# Fitting a minibinder to a TPR protein from Anisakis simplex

How do you cover a patch of aromatic rings and methionine without stranding the charged groups around it? That is the problem posed by this site on a TPR_REGION domain-containing protein from Anisakis simplex. Every structure and outcome here is computed rather than measured, so even a believable effect on binding remains a prediction.

Target sequence: MSEPYRDPWLDYKAILDSMKKKFLKKPNYSQALADFNKLALRFKDEDCDQYAAMCYYQMAKIYEETDDWLMQYRHLLKAARLFKQDEEKSHNKTLGNLNHMQDCYNHAVQLIYDHGSQWEAGLHTTELANALRTFDRPDLALQYHVRGRSQL

Starting binder: MDEEDEEEEEREQEERLKEFFMELDAMYRYFARQYAKYKKEGASPEVLAEMRARFESNLQELLAEQDGLSPSQQEEAKAKAAEVLRKVAELD

Structure prediction before any mutation:
Amino acid sequence: MSEPYRDPWLDYKAILDSMKKKFLKKPNYSQALADFNKLALRFKDEDCDQYAAMCYYQMAKIYEETDDWLMQYRHLLKAARLFKQDEEKSHNKTLGNLNHMQDCYNHAVQLIYDHGSQWEAGLHTTELANALRTFDRPDLALQYHVRGRSQL
Amino acid sequence: MDEEDEEEEEREQEERLKEFFMELDAMYRYFARQYAKYKKEGASPEVLAEMRARFESNLQELLAEQDGLSPSQQEEAKAKAAEVLRKVAELD
């Protein structure tokens, strides 16, 4: 008997669907956060870094809805780093993960900068620049190296 | 007022489009890896066909959930999905 193919999309979508059904009622944000966190840990253990990143991204959106900028920032950074890790493992490099990685880093940097830590923003901006250089995009990395130094 | 509402709606639409691309990219990259792995490990043609059918079903389901996109964004999403389907066909 062949081993059945498991599709992680179904697990991810189930949590999303649970949030849609609760939209007409007060959503249970605490439960959705717990579900996404548990699922993200499972995806990391299963070497599904891109799906784990998507889980943390969805958690950041929930924290935005509940006005928790610090947890939003932390989960955006977690997502950014997992997109980076997935791109590092990929044999077929694509701009898709680089775009998602950049978006998450930029949003996290904006949050921490706006809330009083220019130095931490500079560190994360430099981290992004270094990642882009590692992915053979020094053209993109240059602007972030300059920005990160001005923030530090 | 009305400009602020339009700007918020546009921002939400752009966010949904980014999510759509994240979800589509994740689906494809995971499927391509698994399809290649199962093929090299000698999975039967029936197993490989089931994997492809599940991917196509999930993609259609994702495309059906475009309520948060503008009409031009929906066309962009469909075009990207078509590109992904072509890439899937090339995995054979």

The 92-residue minibinder lays its first helix across the site, supported by its second. Each step alters the binder and is compared with the baseline, the best design so far.

## Step 1: Ala26Tyr and Tyr30Ile

Ala26Tyr with Tyr30Ile is predicted to be very harmful. Originally, Ala26 nestles against the target's Gln50, Tyr51 and Met54, and Tyr30 against its Pro8, Cys48 and Tyr51. The variant has no reliable placement, so crowding at 26 is only a guess.

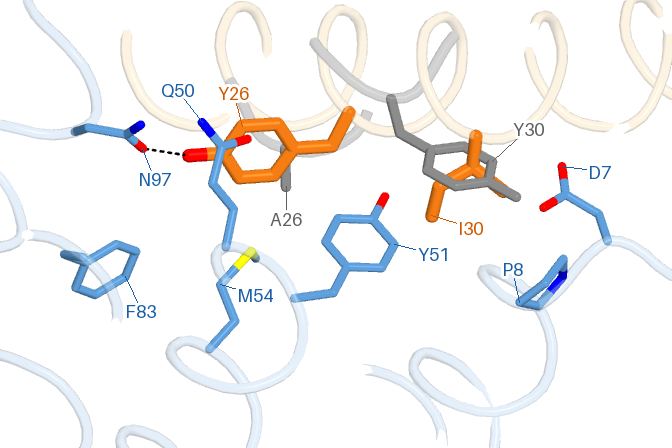
Ala26Tyr and Tyr30Ile near target Pro8, Tyr51 and Met54, with old side chains gray, new ones orange and target residues blue. Here and below, any dashes link polar atoms that lie close in one sampled model; only those that persist from model to model count as bonds in the text.

## Step 2: Glu19Asn and Glu23Ala

Glu19Asn plus Glu23Ala is predicted to be harmless. Position 19 trades a salt bridge to target Lys61 for a hydrogen bond to target Gln58. Ala23 keeps the target's Trp9 but loses Tyr12 and Met54. Neither glutamate seems essential, though without a gain the baseline stays.

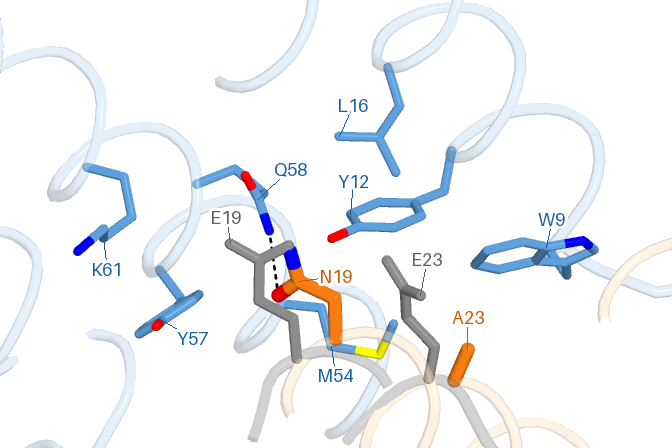
Glu19Asn and Glu23Ala beside target Trp9, Tyr12, Gln58 and Lys61.

## Step 3: Glu23Tyr and Ala26Thr

Glu23Tyr and Ala26Thr leave predicted stability about level. Tyr23 reaches target Leu16 and moves its hydrogen bond from target Tyr12 to Gln58, while Thr26 adds one to target Gln50. New polar bonds may only repay the cost of shedding water.

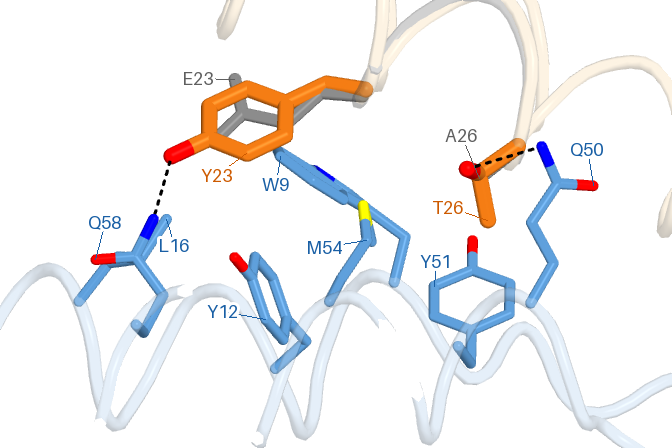
Glu23Tyr and Ala26Thr among target Tyr12, Leu16, Gln50 and Gln58.

## Step 4: Ala26Val and Glu65Leu

Ala26Val with Glu65Leu is predicted to stabilize the complex, and becomes the baseline. Valine keeps alanine's contacts and reaches target Phe83, plausibly filling a nonpolar gap. Leu65 gives up a salt bridge to target Lys13, escapes the like-charged Asp17 and touches target Trp9. Either change could be responsible.

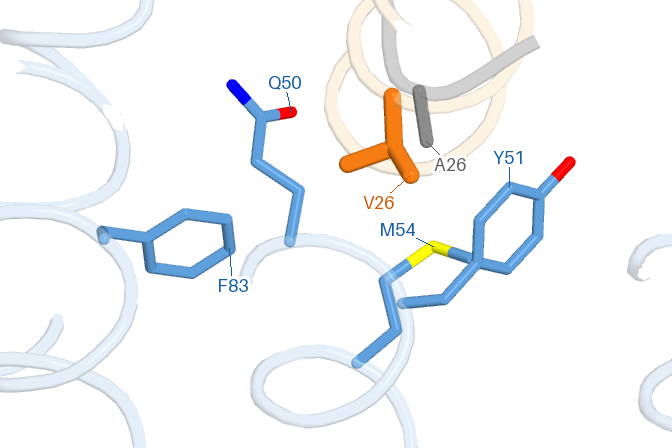
Ala26Val against target Gln50, Tyr51, Met54 and Phe83.

## Step 5: Asp25Phe and Val47Gln

The prediction for Asp25Phe and Val47Gln is harmful. Phe25 still lies against the target's Leu95 and His100 and adds Gly96, but loses aspartate's hydrogen bond to His100, which may be the cost. Position 47 makes no lasting target contact in either form.

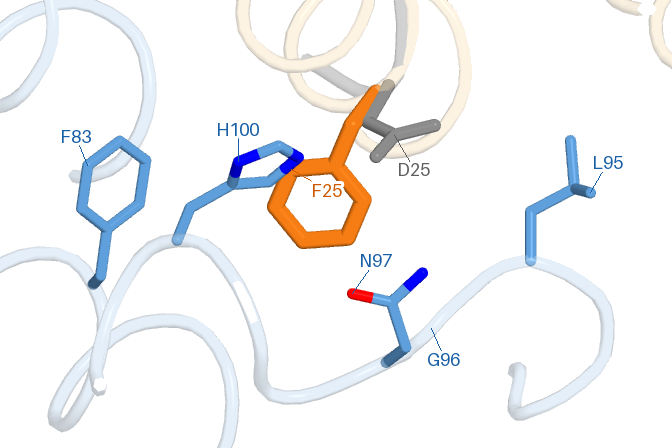
Asp25Phe near target Leu95, Gly96 and His100.

## Step 6: Leu62Glu and Lys87Tyr

Together, Leu62Glu and Lys87Tyr are predicted to be harmless, and the baseline stands. Glu62 keeps target Trp9 and pairs with target Lys13, while Tyr87 extends from target Leu95 to Thr94. Binder Glu61 loses its contacts, perhaps offsetting these additions.

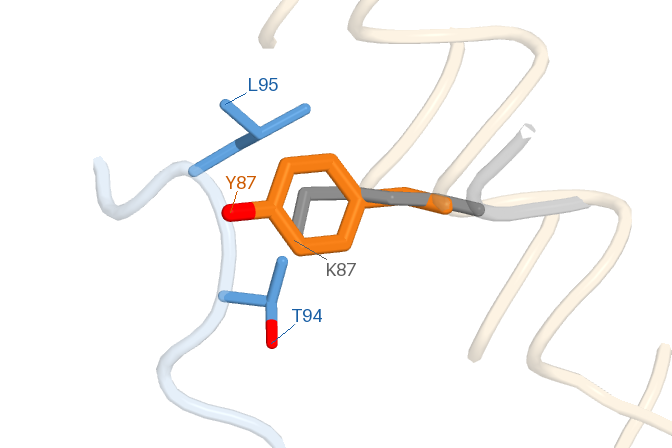
Lys87Tyr beside target Thr94 and Leu95.

## Step 7: Val26Ile and Met27Val

Val26Ile with Met27Val is predicted to be neutral. The larger Ile26 retains the target's Gln50, Tyr51 and Met54 but misses Phe83, and Val27 touches target Trp9 as methionine did. Both positions apparently allow some nonpolar variety.

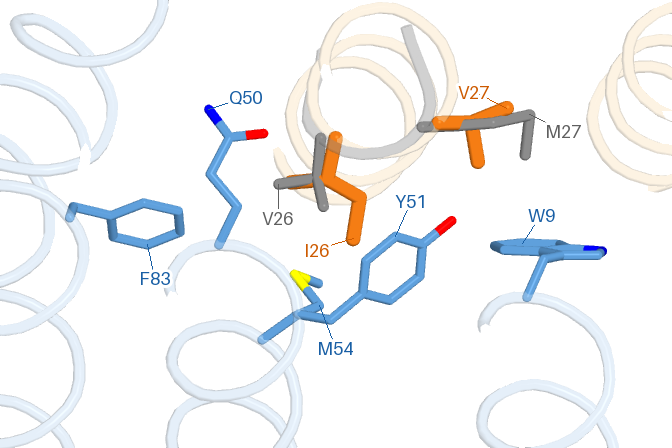
Val26Ile and Met27Val near target Trp9, Tyr51, Met54 and Phe83.

## Step 8: Glu15Ser and Tyr30Phe

Glu15Ser and Tyr30Phe are predicted to be helpful, and both carry forward. Ser15 loses a hydrogen bond to target Tyr57 and now only grazes it. Phe30 gives up one to the backbone of target Arg6, but stays against Tyr5, Pro8, Cys48 and Tyr51. Those mostly nonpolar surroundings may favor a ring without a hydroxyl, although lost bonds alone do not explain the gain.

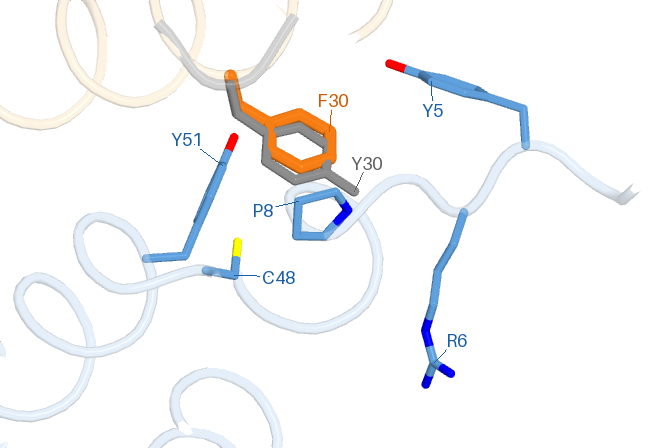
Tyr30Phe among target Tyr5, Arg6, Pro8, Cys48 and Tyr51.

## Step 9: Glu23Trp and Asn58Lys

Glu23Trp plus Asn58Lys is predicted to destabilize the complex severely. Trp23 adds the target's Trp9 and Tyr51 but drops the hydrogen bond to Tyr12. Lys58 turns a hydrogen bond with target Asp7 into a salt bridge and leaves Trp9. Binder Val26, Met27 and Gln34 all lose contacts, suggesting that added bulk unseats the first helix.

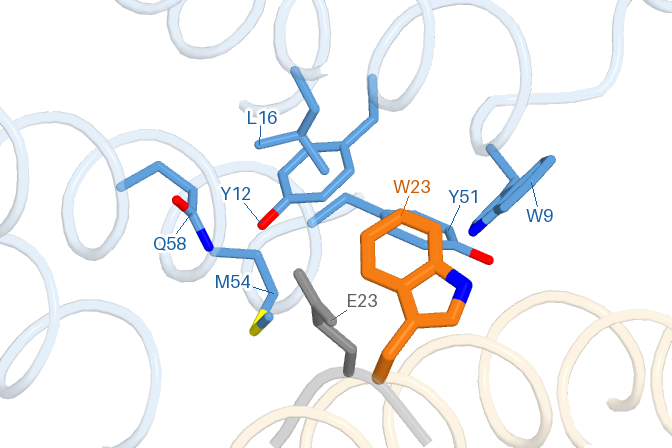
Glu23Trp near target Trp9, Tyr12, Tyr51 and Met54.

## Step 10: Glu23Met and Leu62Tyr

Glu23Met and Leu62Tyr are predicted to be harmless, without displacing the baseline. Met23 touches the same target residues as tryptophan did, and Tyr62 takes leucine's place against target Trp9. A flexible chain may fit at 23 more easily than a double ring.

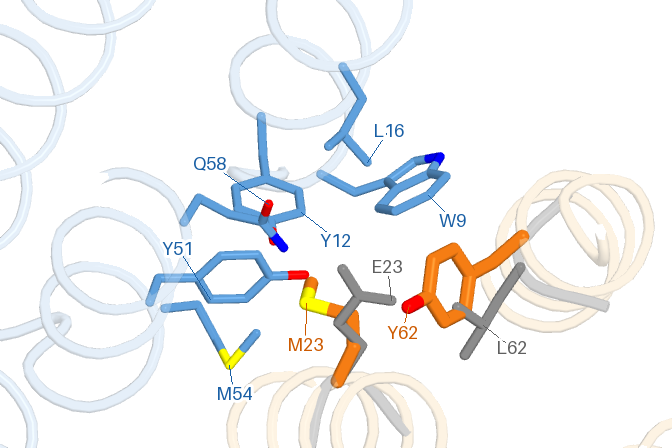
Glu23Met and Leu62Tyr around target Trp9, Tyr12, Tyr51 and Met54.

## Step 11: Met22Leu and Phe30Met

For Met22Leu with Phe30Met, the prediction is strongly harmful. In the baseline, Met22 lies across the target's Met54, Tyr57 and His100, and Phe30 meets its Pro8 and Tyr51. The variant cannot be positioned with confidence, so contacts cannot explain the loss.

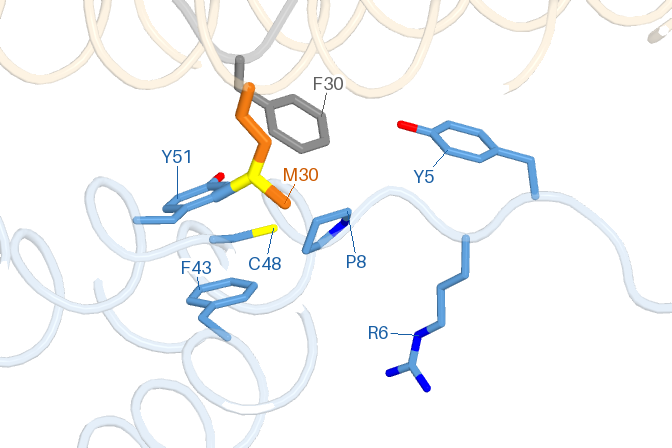
Phe30Met near target Tyr5, Pro8, Cys48 and Tyr51.

## Step 12: Met22Leu and Arg33Ala

Met22Leu and Arg33Ala are predicted to destabilize the complex sharply. Leu22 keeps methionine's partners and adds target Phe83, but neighboring binder Glu19 and Glu23 lose hydrogen bonds. Ala33 forfeits the salt bridge to target Asp86. Leucine's branching is suspect, since both Leu22 variants fare badly, but it is never tested alone.

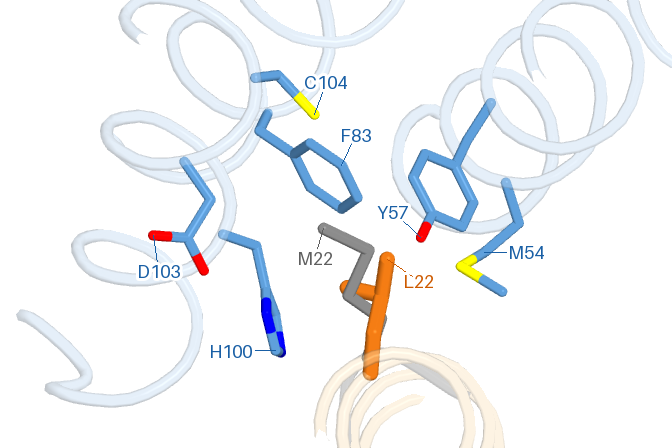
Met22Leu against target Met54, Tyr57, Phe83 and His100.

## Step 13: Arg29Asn and Leu65Glu

Arg29Asn with Leu65Glu is predicted to be helpful, giving a new baseline. Arginine's salt bridges to the target's Asp86 and Glu87 disappear. The shorter Asn29 hydrogen-bonds to target Gln50 and the Leu95 backbone, perhaps a snugger fit, while binder Arg33 takes over bonding to target Thr94.

Leu65 had only brushed the target. The restored glutamate pairs with its Lys13 and Lys20, despite nearby Asp17. This reversal hints that valine drove the gain in step 4.

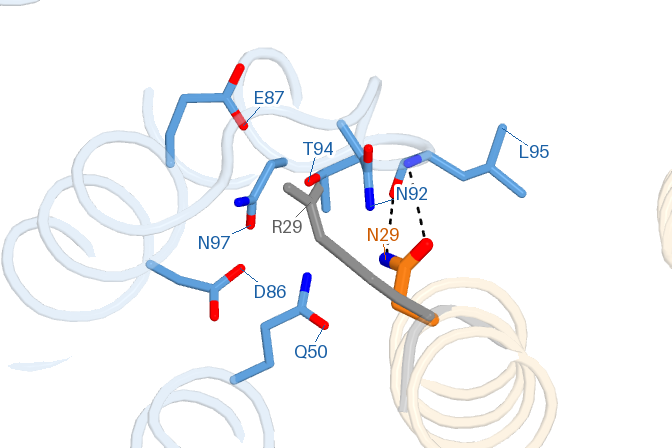
Arg29Asn among target Gln50, Asp86, Glu87, Thr94 and Leu95.

## Step 14: Phe30Thr and Arg54Ile

Predicted stability hardly moves with Phe30Thr and Arg54Ile. Thr30 holds the target's Pro8 and Tyr51 but loses Tyr5 and Cys48. Ile54 settles against target Tyr5, which arginine only skimmed, and may compensate. A ring at 30 is evidently not obligatory.

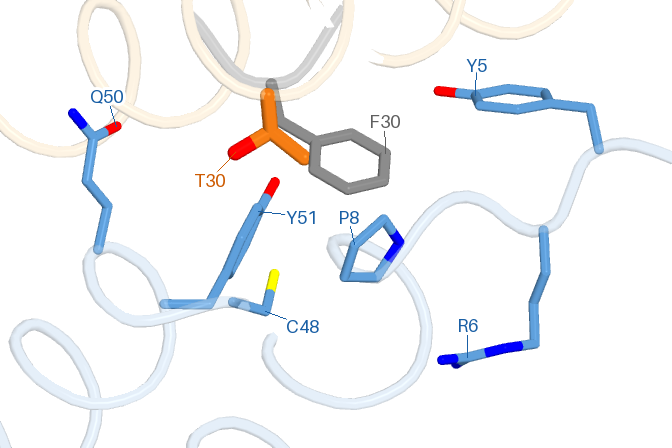
Phe30Thr near target Tyr5, Pro8, Cys48 and Tyr51.

## Step 15: Glu23Asp and Tyr38Trp

Glu23Asp plus Tyr38Trp is predicted to be highly harmful. Asp23 loses the target's Tyr12 and Met54, keeping only Trp9. Trp38 adds target Glu3 but gives up hydrogen bonds to the Pro4 and Tyr5 backbone. Since alanine is tolerated at 23, short reach seems an insufficient explanation. A stranded charge or the lost backbone bonds may matter more.

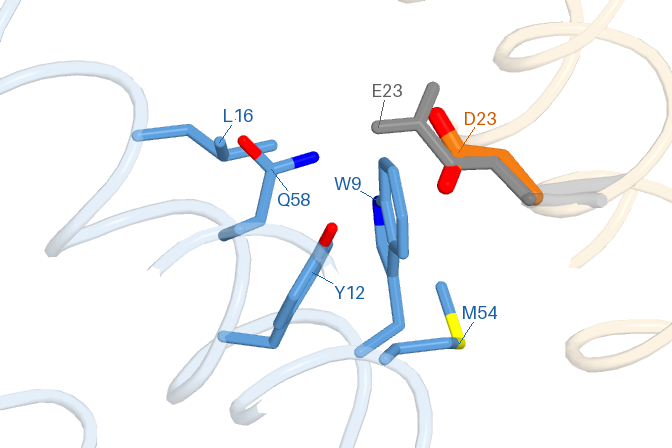
Glu23Asp near target Trp9, Tyr12 and Met54.

## Step 16: Met27Lys and Tyr28Trp

Met27Lys and Tyr28Trp are predicted to destabilize the complex. Lys27 remains against target Trp9 and gains a salt bridge to target Asp7. Trp28 touches target Leu95 as tyrosine did, but binder Asn58 and Lys87 lose packing contacts. Partly burying lysine's charge may cost more than the bridge returns.

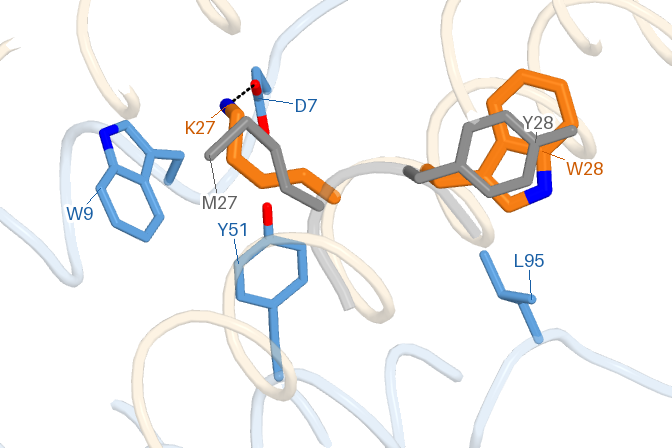
Met27Lys and Tyr28Trp beside target Asp7, Trp9 and Leu95.

## Step 17: Arg54Asn and Glu83Ile

Arg54Asn with Glu83Ile is predicted to be harmless but no improvement. Asn54 hydrogen-bonds to target Asp7, which arginine scarcely reached, while binder Arg33 loses its bond to target Thr94. Position 83 has no persistent target contact before or after.

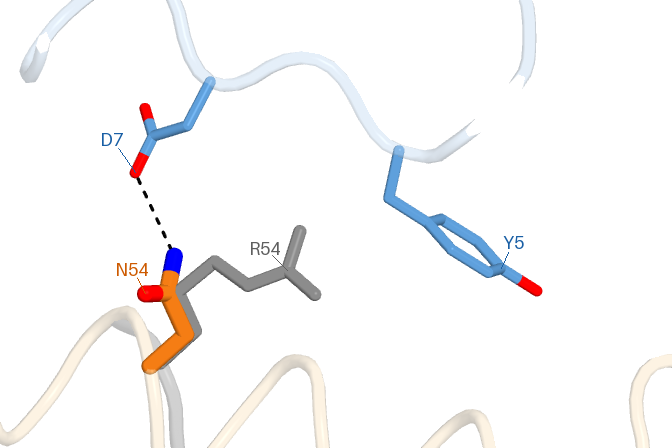
Arg54Asn beside target Tyr5 and Asp7.

## What this target wants

The best design comes from step 13. It carries Glu15Ser, Ala26Val, Arg29Asn and Tyr30Phe, and is predicted to form a far more stable complex than the starting binder, with a confidently modelled interface.

Final binder: MDEEDEEEEEREQESRLKEFFMELDVMYNFFARQYAKYKKEGASPEVLAEMRARFESNLQELLAEQDGLSPSQQEEAKAKAAEVLRKVAELD

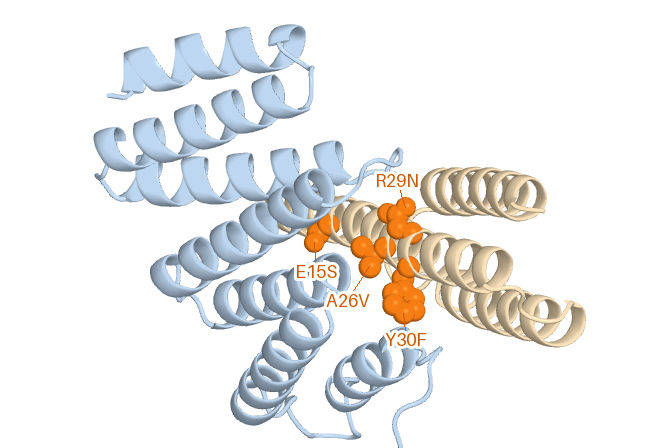
The final complex, with the target pale blue, the binder pale orange and side chains that differ from the start as orange spheres.

The predictions favor a nonpolar core on the binder's first helix: flexible methionine at 22, compact valine at 26, an uncharged side chain at 27 and phenylalanine at 30. These cover the target's Pro8, Trp9, Tyr51, Met54 and Phe83.

Around that core, they favor well-placed polar partners: Asp25 for target His100, Asn29 for target Gln50 and the Leu95 backbone, Arg33 for target Asp86, and Tyr38 for the target's N-terminal backbone. Binder positions 54 and 62 are permissive, and 23 accepts glutamate, alanine, tyrosine or methionine.

Because changes come in pairs, the warnings are tentative. The predictions argue against leucine at 22, tryptophan or aspartate at 23, a large ring at 26, and lysines at 27 or 58 reaching for target Asp7. An extra salt bridge appears to be worth little here if the surrounding packing suffers.